# A nanobody against an FCP1 homology domain

An arginine on a short helix, next to a tyrosine and near a loop bearing acidic side chains, marked the site on this bacterial FCP1 homology domain-containing protein. All structures came from modelling, and each effect on binding was a prediction made by scoring them, not a measurement.

Target sequence: MNIYLDIDGVILANDIQEAKHSKEFIKYLTDNHNVYWLTTHCKGDAEYTVNFVSRYFDPETIELLKKIKPTNWDTLKTEAIDFDKPFLWFDDQLFDSEKDELDCRNLLDSWIEIDLSKNVDQLKDLIENFPSKSNG

Starting nanobody: QVQLVESGGGLVRTGGSLRLSCAASGSSVSIEVAKWYRQAPGLQREWIATISKLGNTKYASSVEGRFTGSRENEETVYLYLNNLEPEDTAVYYCEVYIPSLDRDYWGQGTQVTVSS

Folding the sequences together gives this model.
Amino acid sequence: MNIYLDIDGVILANDIQEAKHSKEFIKYLTDNHNVYWLTTHCKGDAEYTVNFVSRYFDPETIELLKKIKPTNWDTLKTEAIDFDKPFLWFDDQLFDSEKDELDCRNLLDSWIEIDLSKNVDQLKDLIENFPSKSNG
Amino acid sequence: QVQLVESGGGLVRTGGSLRLSCAASGSSVSIEVAKWYRQAPGLQREWIATISKLGNTKYASSVEGRFTGSRENEETVYLYLNNLEPEDTAVYYCEVYIPSLDRDYWGQGTQVTVSS
């Protein structure tokens, strides 16, 4: 299914380093799903996004990151989501307007909130028990 | 202008130790992330360590437990090389990202030679 992936607070921890388990998580996503950048660091150019993020990751992880597809959006990340297909959105925080866009479609459960300050092992837990209720 | 200088290399016997230094010179520079690499003759450059903005570290498996990265300040990082082996003989490079200039910088490298 389609996976929309943020960088800050998800795979790059709040102290500006690789999040714990991020390599295994990125590998799991890219091996099993269609993964798209949905981040302030990507406005249509995946090469720029990978060049930015590569500063913080080891070489093996960098090769995985190159598999992630770009998105283009202006004001709200919801502009880039294909709502006609099943998806999950991994992000640490959404704007209220983005939550409203999901909620009015009964898709708020498609947002998987990442909070590494509360659970440093969350990315590993998600690999082990990946949300089985994809939107189709 | 920003210059990046590695130092601290040299000749050391097996089991010995060295401290490599990577220092950015220039007005108002701050290293956000530093990476250490090494390149032995005839081999590809190998990533060996990353030092984050807050001083957190990650290592390649080949050096983990023997090498320790640290951050002295916003402009200088170290790599402590302990229990050196002949296989550690290489030119060691640092690469740093400086956000104020939105640019990556490489040092010229410092030679480490480990004798039996």

Residues are numbered sequentially along each chain, not by an antibody scheme. Each round applied swaps to the template, the best design so far.

Initially, the binder's Tyr97 and Asp104 met the target's Arg55, while its Glu32 and Val33 lay against target Tyr56. The binder's CDR2 faced the target loop from Asp15 to Glu18.

## CDR2 and the target loop

Round 1 combined Ser52Lys, Asn56Met and Tyr97Phe, and the predicted effect was strongly negative. No reliable binding arrangement emerged. Binder Asn56 had hydrogen-bonded to target Asp15, a bond that methionine is poorly suited to replace, but any of the swaps could have been responsible.

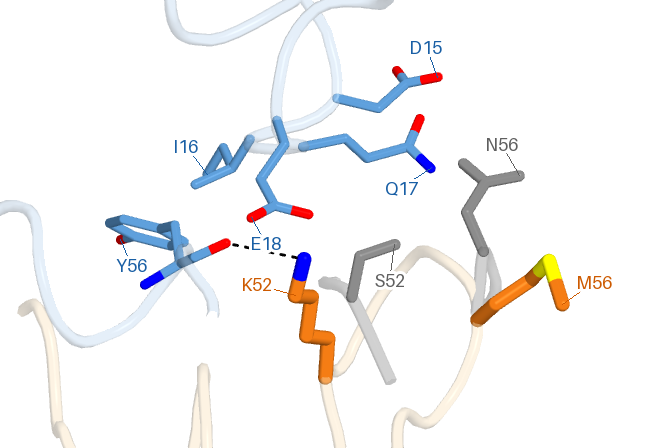
Ser52Lys and Asn56Met near target Asp15 to Glu18 and Tyr56, with old side chains gray, new ones orange and target residues blue. Here and below, any dashes link polar atoms that lie close in one sampled model; the text counts only contacts that most of the models share.

Round 2 tested Ser52Thr alone, which was far inferior by the score. The serine had only grazed target Asp15, Ile16 and Gln17, yet with threonine the model could not place the binder confidently. Such faint contacts do not explain the loss.

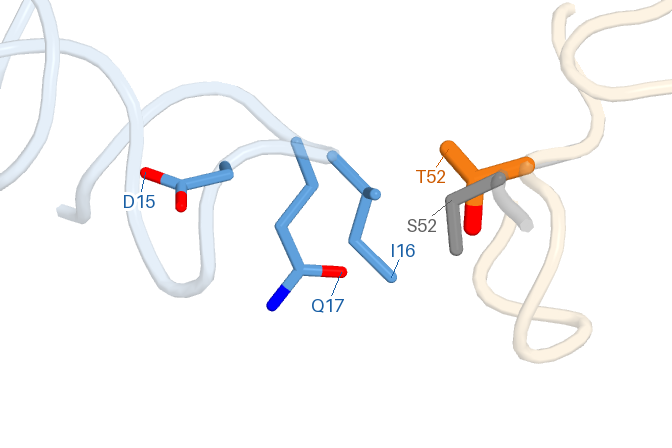
Ser52Thr beside target Asp15, Ile16 and Gln17.

In round 3, Ser28Asn, Lys58Ser and Tyr97Phe had a large negative predicted effect and left the docking uncertain. Binder Ser28 had no stable partner, whereas Lys58 had formed salt bridges with target Glu18 and Asp58. Serine lacks both the charge and the reach for these, a plausible but unisolated cause.

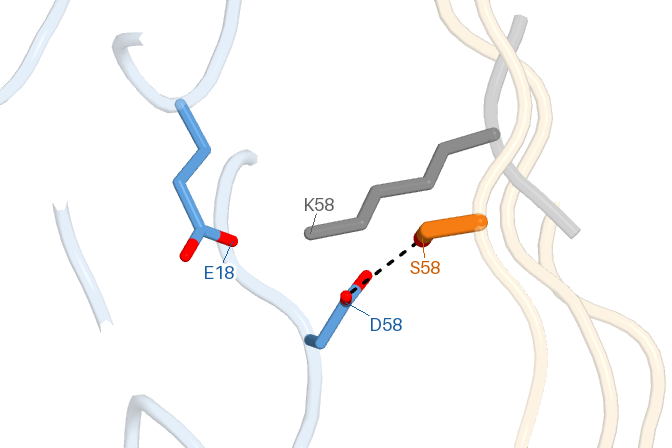
Lys58Ser with target Glu18 and Asp58.

## CDR3 at the target's Arg55

Round 4 made the single swap Tyr97Gln, and the result was much inferior by the score. The binder's tyrosine had rested against target Arg55, and without it no dependable complex was found. Aromatic rings offer arginine a broad, electron-rich face, which a flexible amide probably could not match.

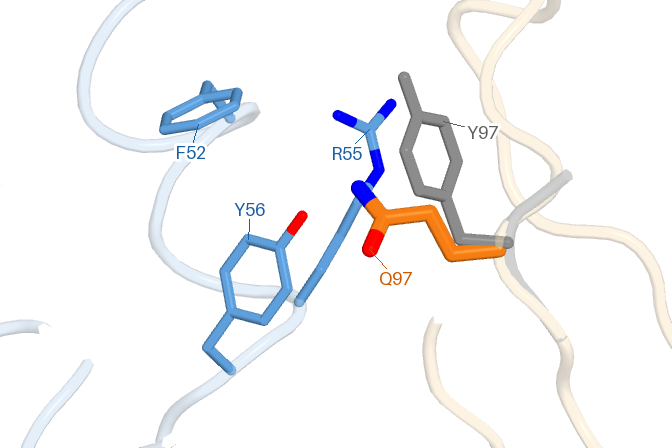
Tyr97Gln, overlaid on the template's pose, with target Phe52, Arg55 and Tyr56.

Tyr97Ser followed in round 5, with a sharply negative predicted effect and no settled pose. Serine retained a hydroxyl but dropped the ring, presumably leaving target Arg55 little to lean on.

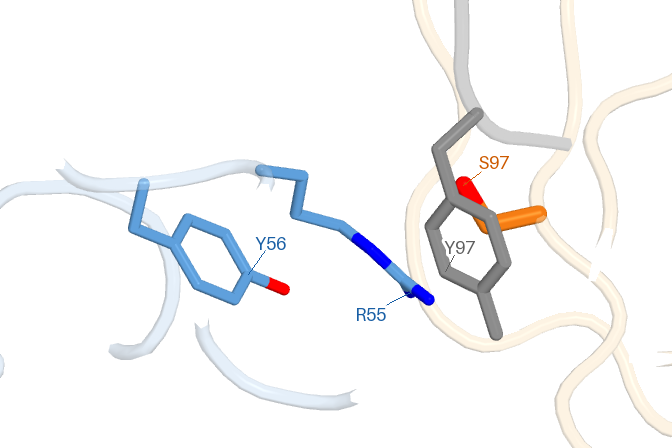
Tyr97Ser near target Arg55 and Tyr56.

Round 6 tried Tyr97Arg, which fell far below the template by the score and could not be docked reliably. It put a positive charge beside target Arg55, so repulsion may have added to the cost of losing the ring.

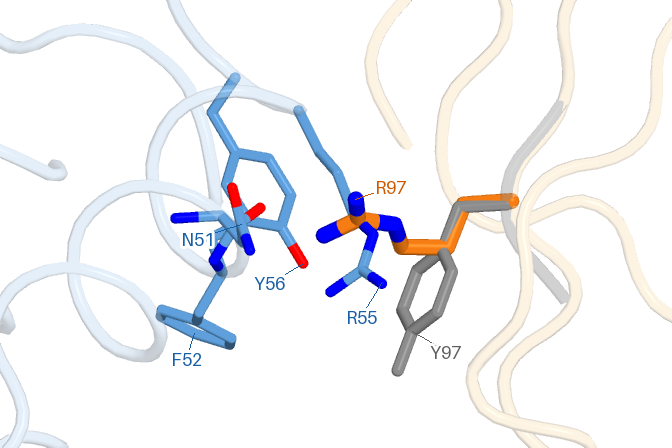
Tyr97Arg, overlaid on the template's pose, with target Asn51, Phe52, Arg55 and Tyr56.

## CDR1 and its neighbours

Round 7 paired Glu32Phe with Leu54Arg, and the predicted effect was heavily negative. Binder Glu32 had touched target Ile16 and hydrogen-bonded to target Tyr56, a bond phenylalanine cannot make. Binder Leu54 had lain against target Asp15, where arginine might seem a natural partner, but no trustworthy pose showed such a pairing.

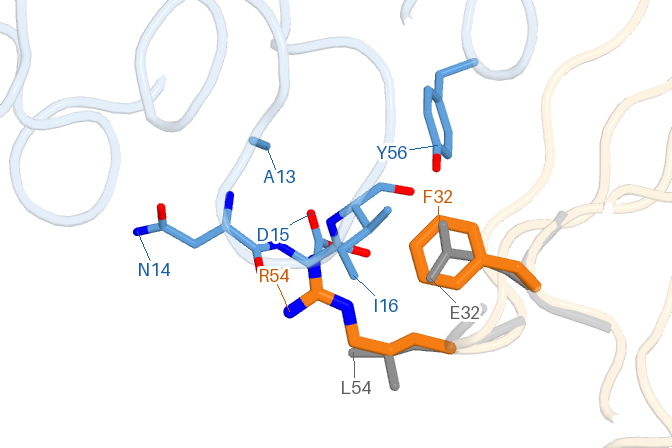
Glu32Phe and Leu54Arg, overlaid on the template's pose, with target Ala13 to Ile16 and Tyr56.

Glu32Met, Val33Phe and Lys53Tyr made round 8 greatly inferior by the score, with the binder's placement unresolved. The Glu32 carboxylate was again removed, and phenylalanine may have crowded the spot where valine had fitted against target Arg55 and Tyr56. Binder Lys53 had merely brushed target Ile16.

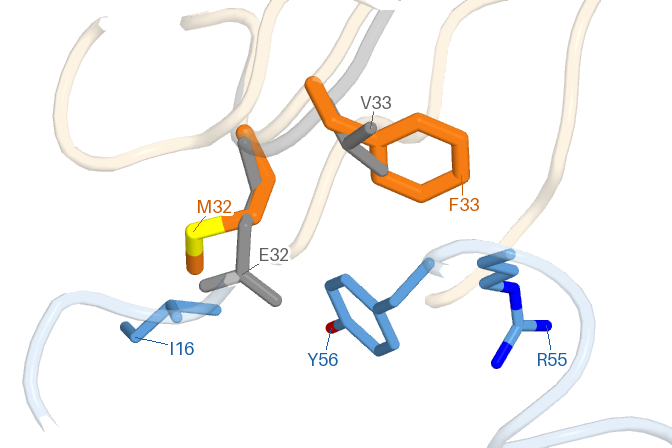
Glu32Met and Val33Phe, overlaid on the template's pose, with target Ile16, Arg55 and Tyr56.

## The binder face opposite Gln17

Round 9 introduced Ser52His, Asn56His and Tyr97Trp, for a strongly negative predicted effect. No convincing complex remained. The swaps enlarged side chains facing both the target loop and target Arg55, so the result could not show whether tryptophan alone would serve at binder position 97.

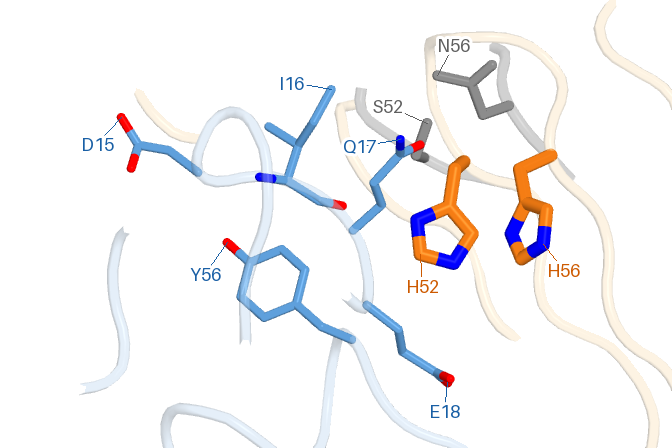
Ser52His and Asn56His with target Asp15 to Glu18 and Tyr56.

Round 10 brought Asn56Tyr and Pro99Arg, and the design was superior by the score, becoming the template. Binder position 56 gave up its hydrogen bond to target Asp15, kept contact with Gln17, and now lay against Glu18 and hydrogen-bonded to it. Binder Arg99 lightly reached target Asp15, Phe52 and Tyr56, where proline had made no lasting contact, and binder Leu54 shifted from Asp15 to Ile16. Either swap might have supplied the gain.

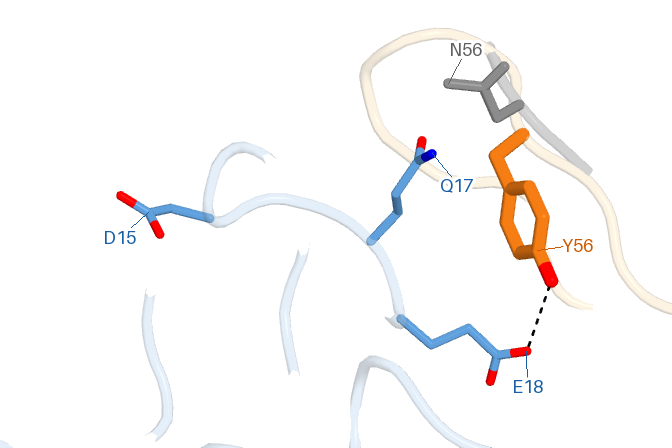
Asn56Tyr with target Asp15, Gln17 and Glu18.

In round 11, Ser52Tyr, Ser100Arg and Asp102Asn had a positive predicted effect, and all were carried forward. Where serine had hardly touched, binder Tyr52 packed against target Gln17, Glu18 and Tyr56 and hydrogen-bonded to the backbone of that tyrosine. Binder Glu32 also regained contact with target Ile16. Position 100 stayed clear of the target, while position 102 traded a salt bridge to target Arg55, present in the template, for a glancing contact. Tyr52 was thus the likeliest contributor, though it was not tested alone.

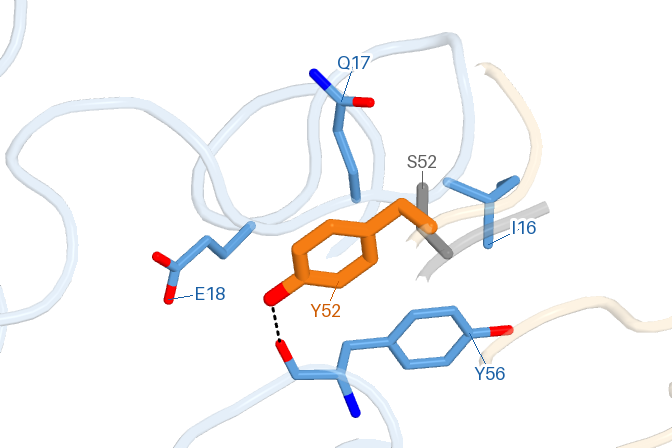
Ser52Tyr with target Ile16, Gln17, Glu18 and Tyr56.

Round 12 changed only the binder's Tyr56Ser, which proved superior by the score and gave the next template. By then the tyrosine's contact had narrowed to packing against target Gln17, and serine replaced this with a hydrogen bond to the same residue. Binder Tyr52 lost its contact with target Glu18. With a ring already at position 52, a small polar neighbour may have fitted better.

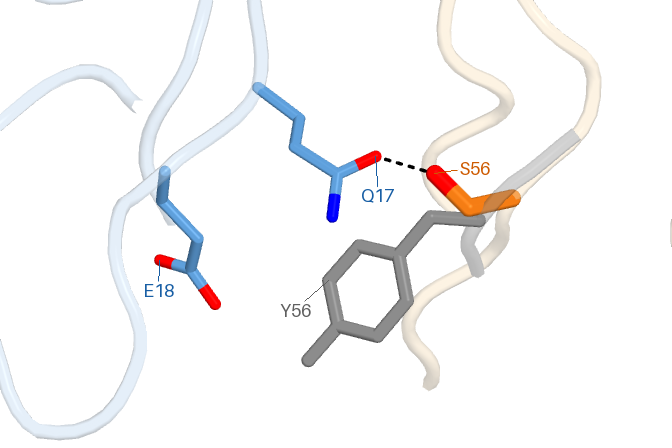
Binder Tyr56Ser with target Gln17 and Glu18.

Round 13 applied Tyr52Ser, Ser56Asn and Lys58Ser, with a severely negative predicted effect and no credible pose. The first two restored starting residues, at the expense of the ring against target Gln17 and Tyr56. The third again removed the charge between target Glu18 and Asp58.

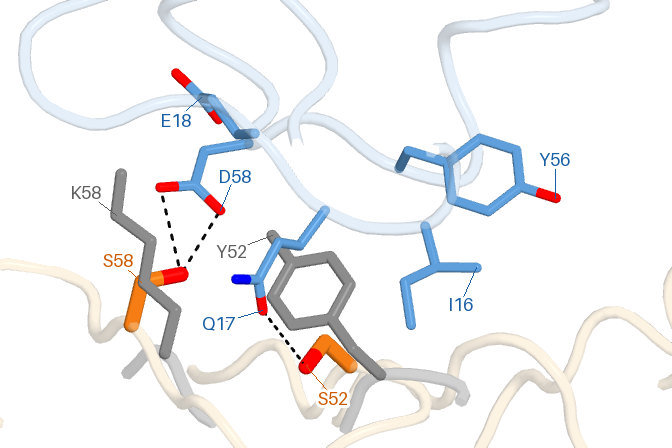
Tyr52Ser and Lys58Ser with target Ile16 to Glu18, Tyr56 and Asp58.

## Around the target's helix

Glu32Arg and Tyr52Arg, in round 14, were far inferior by the score and left the complex poorly defined. Both original side chains had packed against target Tyr56, with Glu32 hydrogen-bonding to it and Tyr52 to its backbone. Two arginines so near target Arg55 may have spoiled both fit and charge balance.

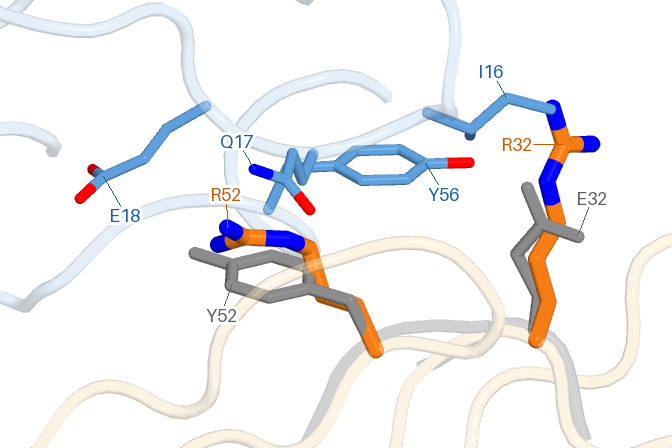
Tyr52Arg and Glu32Arg, overlaid on the template's pose, with target Ile16 to Glu18 and Tyr56.

For round 15, Tyr52Met, Lys58Arg and Arg99Tyr, the predicted effect was again strongly negative, with no secure docking. Methionine lacked the hydroxyl of binder Tyr52, and Arg99 had by now settled against target Phe52. Keeping a positive charge at binder position 58 was not enough to offset the combined changes.

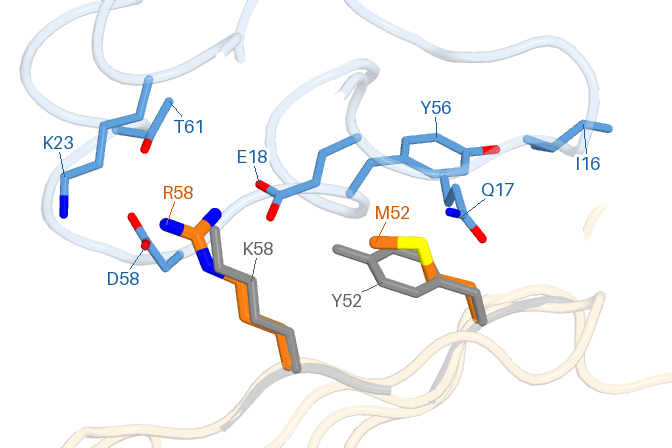
Tyr52Met and Lys58Arg, overlaid on the template's pose, with target Ile16 to Glu18, Lys23, Tyr56, Asp58 and Thr61.

Round 16 used Tyr52Leu, Lys58Asn and Arg99Phe, and finished far behind by the score, without a reliable pose. Leucine could not hydrogen-bond through its side chain, asparagine could not form the salt bridges, and an aromatic partner for target Phe52 evidently did not compensate.

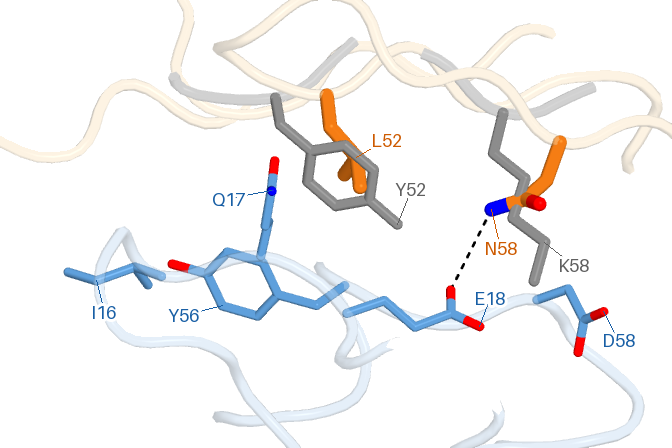
Tyr52Leu and Lys58Asn with target Ile16 to Glu18, Tyr56 and Asp58.

Round 17 joined Ser56His, Tyr97Glu and Asn102Trp, and the predicted effect was deeply negative. In the template, binder Ser56 hydrogen-bonded to target Gln17, while Tyr97 packed against target Arg55 and Asn102 now hydrogen-bonded to it. Glutamate offered the arginine an opposite charge, but with all these residues replaced the model found no firm arrangement.

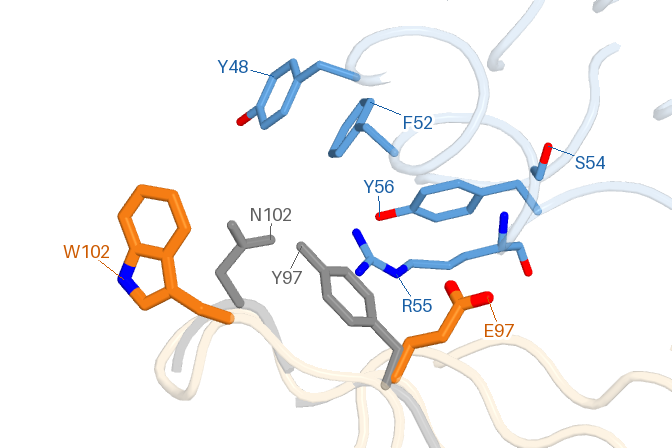
Tyr97Glu and Asn102Trp, overlaid on the template's pose, with target Tyr48, Phe52, Ser54, Arg55 and Tyr56.

## The whole interface

The best design was that of round 12, carrying Ser52Tyr, Asn56Ser, Pro99Arg, Ser100Arg and Asp102Asn. It was far superior to the start by the score, although its modelled interface was only moderately confident.

Final nanobody: QVQLVESGGGLVRTGGSLRLSCAASGSSVSIEVAKWYRQAPGLQREWIATIYKLGSTKYASSVEGRFTGSRENEETVYLYLNNLEPEDTAVYYCEVYIRRLNRDYWGQGTQVTVSS

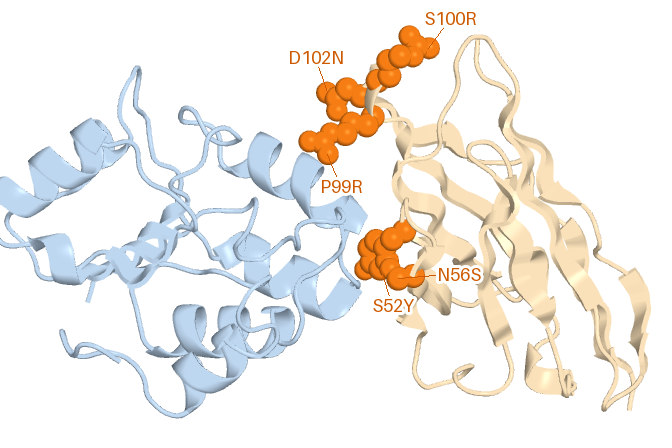
The final complex, with the target pale blue, the binder pale orange and side chains differing from the start as orange spheres.

The predictions favored surrounding target Arg55 with the binder's Tyr97 ring, an acidic Asp104 and a polar Asn102. Target Tyr56 was best served by binder Glu32, a compact Val33 and Tyr52, which combined packing with a backbone hydrogen bond. Beside Tyr52, a small serine at binder position 56 suited target Gln17. Binder Lys58 bridged target Glu18 and Asp58, and Arg99 lay against target Phe52. Binder Lys35, bonded to the backbone of target Ser54 and Phe57, and Trp47, against Asp58 and Pro59, persisted but were never varied.

The clearest changes to avoid, by these predictions, were glutamine, serine or arginine at binder position 97 and threonine at 52. Replacing Glu32, Lys58 or Tyr52 was also disfavored every time, though only in combination with other swaps.